# Shaping a minibinder against an Arthrobacter HPt domain-containing protein

The target was an HPt domain-containing protein from Arthrobacter.

Target sequence: MAAHDLPPLLDLTQLWAMESDFPSPEPVHRFVEDFILIWNDRLMRLRSALADGDHPTAVNVLLGIKVSSVMIGAKQLRYVAGNIEAELRGGTAEVTESLLDALAECGTQTIHQLSREYLHRTSLYG

Starting binder sequence: MKKEFKDEEELLKEFEKVFKKEFKKAKEELSDKEIENALKEDSDLFKFVERFLEIIKKEKKKKKA

All structures and binding effects described here came from computation, not measurement.

## The binder's first helix and the loop after it

The first design changed the binder's F23, which lay against target M18, F31 and M71. With F23I, predicted affinity fell. The isoleucine made no lasting target contact, and binder F48 lost touch with target M71. A shorter, branched side chain probably could not reach as far as the ring.

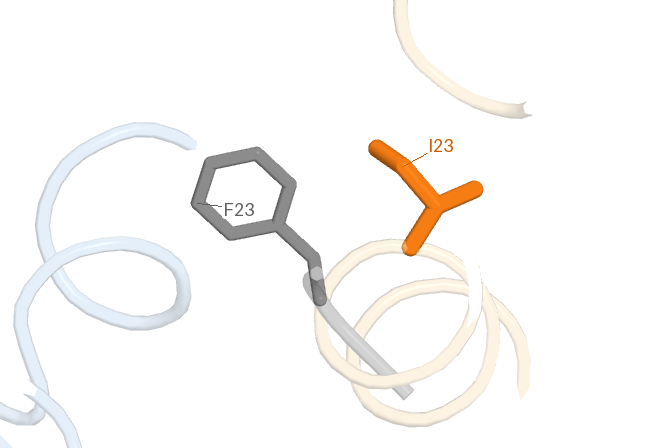
F23I, with the old side chain gray and the new one orange; target residues, blue in close-ups, are too distant to appear here. The close-ups each come from a single predicted structure, whose polar contacts are dashed; the text follows the consensus of the predictions, so the two can differ.

Next came L30P+E34N+K63R. Binder L30 rested on target V67 and V70, binder E34 met target L63 and formed a salt bridge with target K66, and binder K63 grazed target D21. The predicted effect was strongly negative. The binder could not be placed reliably, leaving its new contacts unknown. Proline may have distorted the loop, or the lost charge may have mattered.

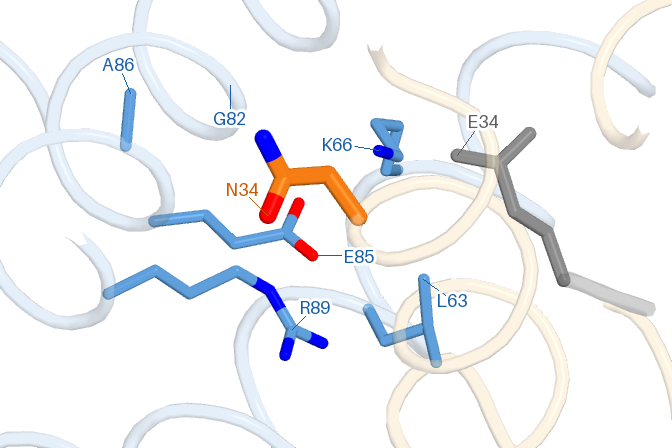
E34N, shown with target residues including L63, K66 and R89.

## The target's nonpolar surface

F48L replaced a third-helix ring that touched target F31, D34, F35, I38, S68 and M71. Predicted affinity rose, and this design became the parent sequence, the base for further changes. Leucine kept target F31, D34 and I38, while binder F52 reached target F22 and P27 and binder E59 gained a hydrogen bond to target S24. The smaller residue may have let the rest of the helix settle closer.

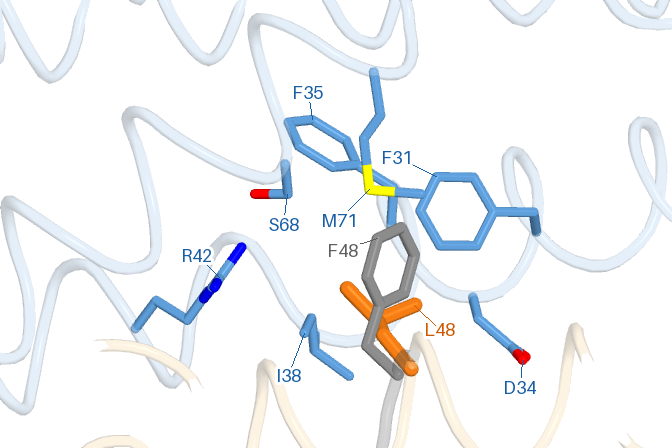
F48L among target F31, D34, F35, I38, R42, S68 and M71.

V18L+E22V altered the first helix, where binder V18 touched target F22 and binder E22 sat near the likewise negative target D21. The predicted effect was positive, and both changes joined the parent sequence. Both new residues only brushed the target, but binder K21 now met target F22 and hydrogen-bonded to the backbone of target D21, whose side chain formed a salt bridge with binder K24. Relief of charge repulsion was a plausible cause, though neither change was tried alone.

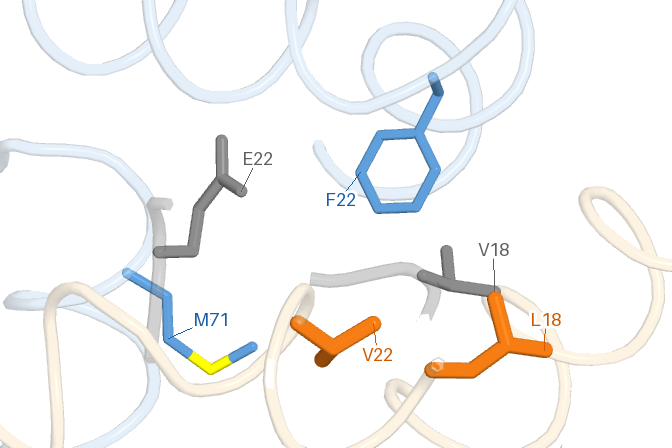
V18L+E22V beside target F22 and M71.

L45A shortened a third-helix leucine lying across target G64, V67 and S68. Predicted affinity fell sharply. Alanine only skimmed target R42 and G64, and binder K21 and K24 lost their new contacts. Glycine and serine leave room on a helix surface, which leucine probably filled better.

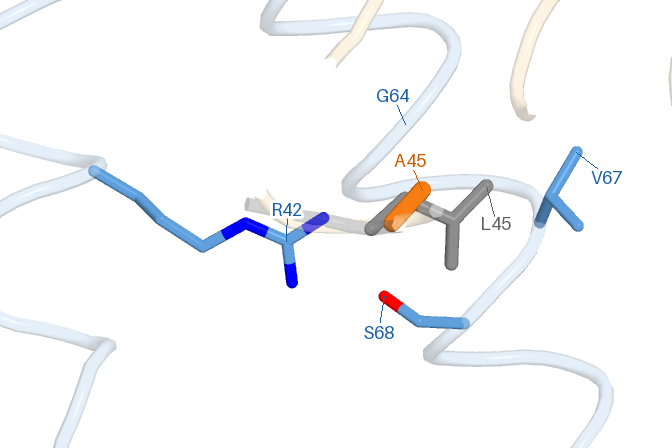
L45A opposite target R42, G64, V67 and S68.

## From the loop through the third helix

In L30F+N37R+I55W, the old leucine touched target K66, V67 and V70, the asparagine grazed target L63, and the isoleucine lay on target P27 and R30. Predicted affinity rose, and all three changes were carried forward.

The phenylalanine added target L63 to leucine's contacts, the arginine hydrogen-bonded to target N60 despite the nearby positive charge of target R89, and the tryptophan kept isoleucine's partners. Broader nonpolar coverage or the hydrogen bond could have helped, but their contributions could not be separated.

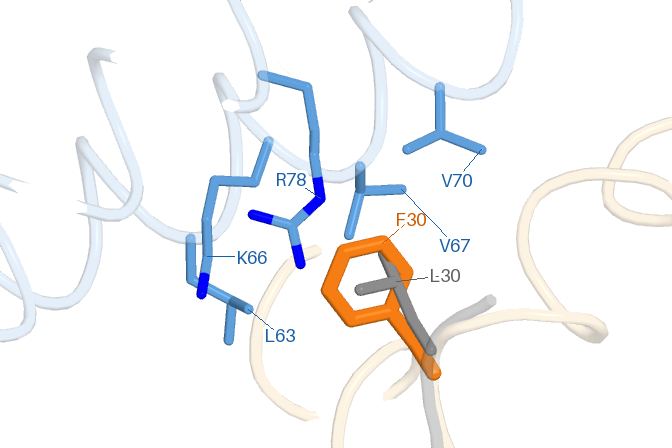
L30F with target L63, K66, V67, V70 and R78.

W55D+E59A replaced that tryptophan on target P27 and R30, along with a glutamate that touched target P23, E26 and P27 and hydrogen-bonded to target S24. Predicted affinity held about level, so the parent sequence stayed. Aspartate kept tryptophan's partners and formed a salt bridge with target R30, while alanine retained only target P23. The charge pair may have made up for the lost bulk.

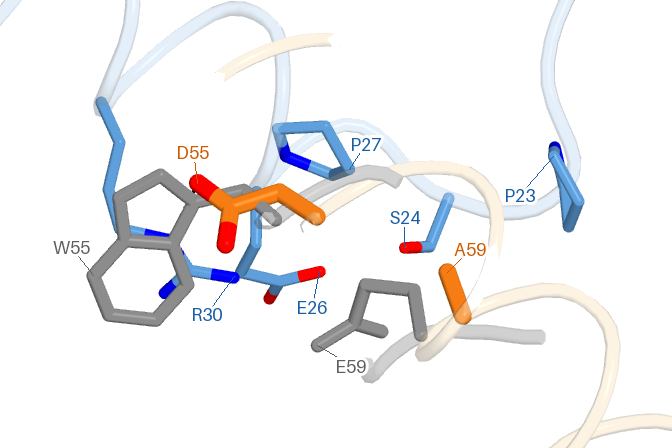
W55D+E59A near target P23, S24, E26, P27 and R30.

L12K+E16K+F52L changed two binder positions without stable target contacts and a ring nestled among target M18, F22, P27, V28 and F31. The result was a steep fall in predicted affinity. Leucine kept only target P27 and F31, and neither lysine engaged the target. Lost packing may have contributed, but so may the lysines, by disturbing the binder's own fold or charge balance.

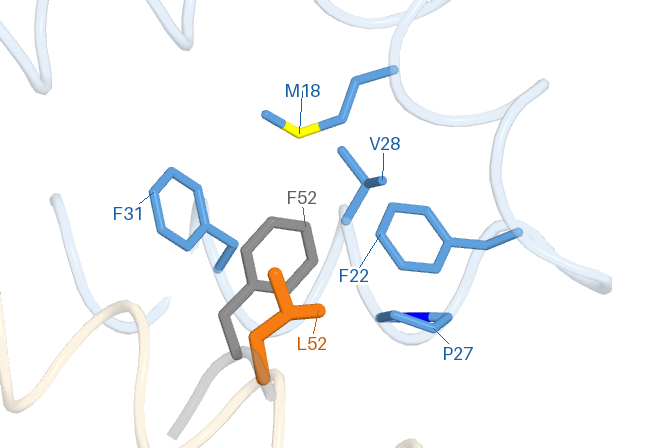
F52L surrounded by target M18, F22, P27, V28 and F31.

R51Y exchanged an arginine that formed a salt bridge with target D34. Its predicted effect was negative. Tyrosine instead touched target P27 and R30 and hydrogen-bonded to target E26, while binder W55 moved from target R30 toward target F22 and P23. These contacts apparently did not repay the loss of the charge pair.

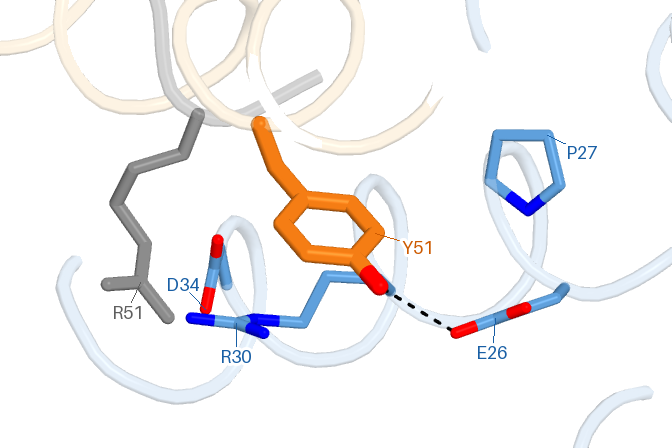
R51Y with target E26, P27, R30 and D34.

E10Q+L45A+W55D involved a glutamate with no regular target partner, the leucine on target G64, V67 and S68, and the tryptophan on target P27 and R30. Predicted affinity fell. Glutamine stayed out of the interface, aspartate again paired with target R30, and alanine made only glancing contacts. Given its effect alone, L45A was the likeliest cause.

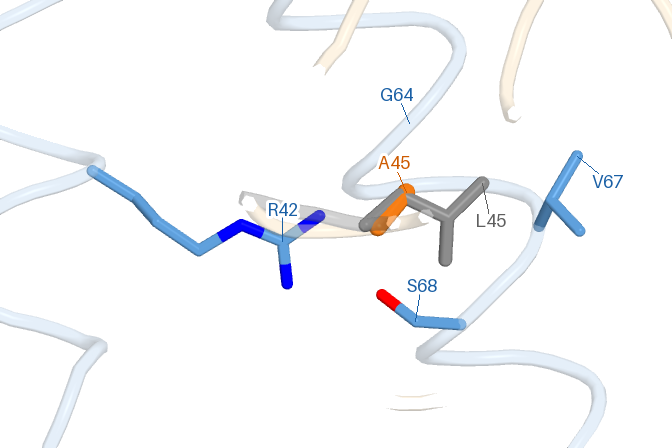
L45A facing target R42, G64, V67 and S68.

Before S43K+F52L+K60I, binder S43 grazed target R45, binder K60 grazed target P23, and binder F52 sat among target M18, F22, P27, V28 and F31. The predicted effect was roughly neutral, and the changes were not kept. Leucine again held only target P27 and F31, while isoleucine settled on target P23 and the new lysine lay against target R45 despite their like charges. Either this added packing compensated, or the ring mattered less than its contacts suggested.

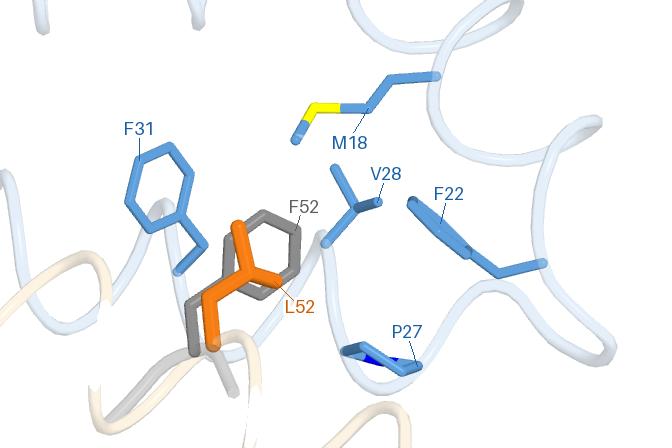
F52L beside target M18, F22, P27, V28 and F31.

## The first helix opposite target D21, F22 and M71

V22I+F23Y enlarged a valine on target F22 and a phenylalanine that by then rested on target V67 and M71. Predicted affinity fell a long way. The binder shifted, with isoleucine meeting target M18, F31 and M71 and tyrosine finding no stable contact. Its hydroxyl may have suited the nonpolar patch poorly, or the larger isoleucine may have displaced the helix.

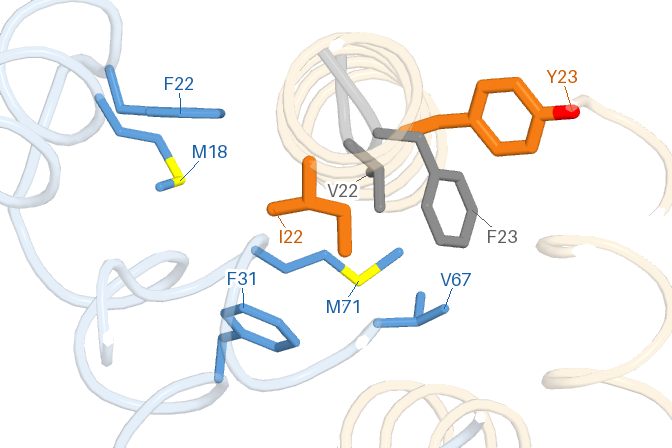
V22I+F23Y with target M18, F22, F31, V67 and M71.

E14L+F23M+S43K replaced a glutamate without a steady partner, the same ring on target V67 and M71, and the serine grazing target R45. The predicted effect was large and negative. Leucine reached target F22 and P23, but methionine scarcely met target M71 and lysine only skimmed target R45. Binder K21 and K24 lost their bonds to target D21. Losing the ring probably contributed, as with F23I, although the new leucine may also have drawn the helix out of place.

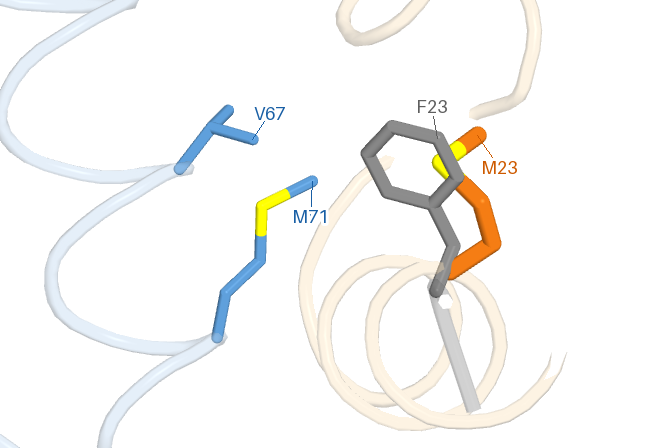
F23M next to target V67 and M71.

V22A trimmed the binder valine that touched target F22. Predicted affinity fell steeply. Alanine met target M18 and made a backbone hydrogen bond to target D21, but binder K21 and K24 again lost their bonds to that aspartate. Valine's size may have held the helix where those lysines could engage.

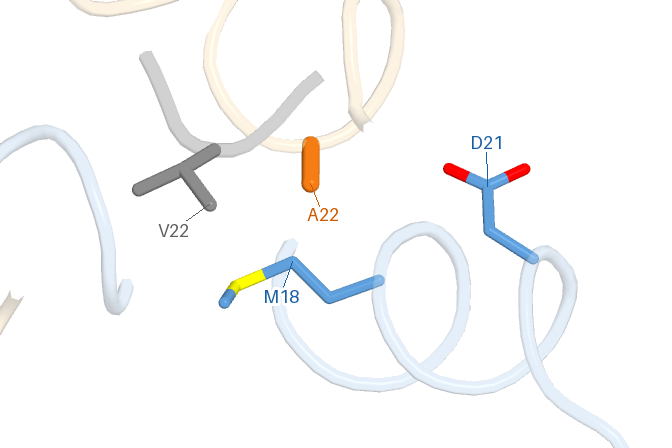
V22A near target M18 and D21.

## Both ends of the third helix

S43K+L45A+K47F changed the serine near target R45, the leucine on target G64, V67 and S68, and a lysine with no lasting target contact. Predicted affinity hardly moved, and the parent sequence was retained. Alanine again made little contact, but phenylalanine reached target D34 and I38. Target R45 touched the new lysine and formed a salt bridge with binder D42. These additions may have offset the cost of L45A.

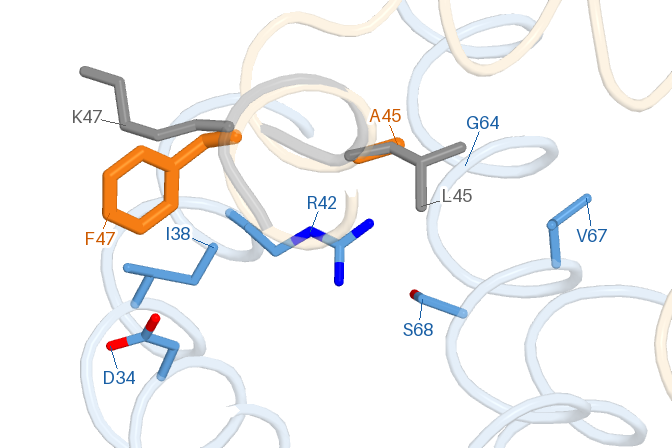
L45A+K47F with target D34, I38, R42, G64, V67 and S68.

E59A, on its own, removed the glutamate that lay on target P23, E26 and P27 and hydrogen-bonded to target S24. The predicted effect was about neutral, leaving the parent sequence unchanged. Alanine still touched both prolines. The hydrogen bond was probably worth little, as is common where water can substitute.

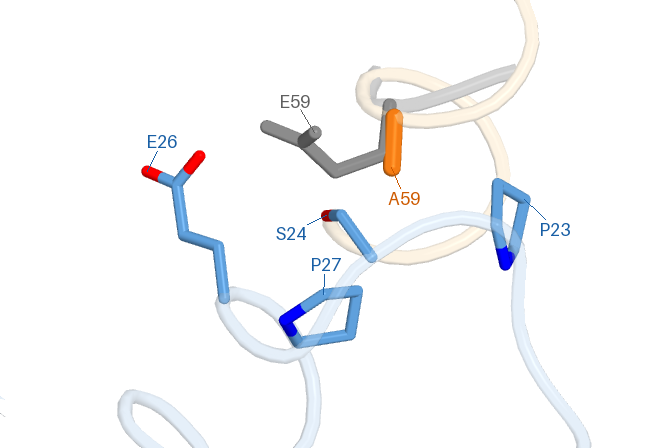
E59A alongside target P23, S24, E26 and P27.

## The whole interface

The best design carried V18L+E22V+L30F+N37R+F48L+I55W, and its predicted affinity was far above that of the starting binder. Its interface was modelled with confidence.

Final binder sequence: MKKEFKDEEELLKEFEKLFKKVFKKAKEEFSDKEIERALKEDSDLFKLVERFLEWIKKEKKKKKA

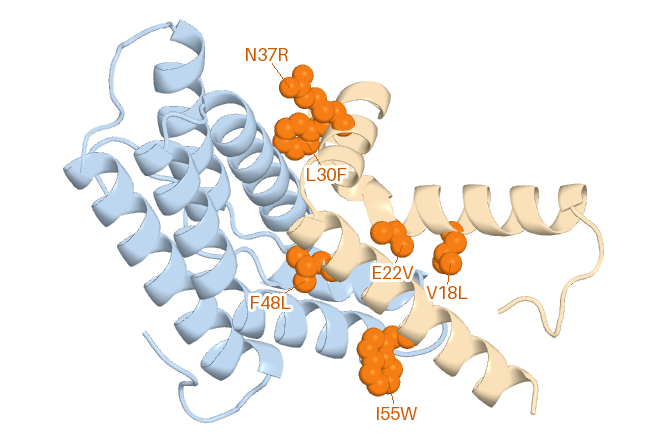
The final complex, with the target pale blue, the binder pale orange and side chains that differ from the start as orange spheres.

The predictions favored nonpolar side chains sized to their sites. On the binder, that meant phenylalanine at 23 against target V67 and M71, valine at 22 against target F22, leucine at 45 over target G64, V67 and S68, and leucine rather than phenylalanine at 48, near target F31 and I38. Rings at binder positions 30, 52 and 55 extended the packing, though none was tested alone, and those at 52 and 55 were replaceable in some combinations.

Around this core, the predictions favored positive binder residues facing the target's aspartates: R51 for target D34, and K21 and K24 for target D21. Binder position 59 tolerated alanine. The predictions argued against replacing binder F23, putting tyrosine at 51, shrinking 22 to alanine, or shrinking 45 without added contacts nearby, and probably against placing a negative charge beside target D21.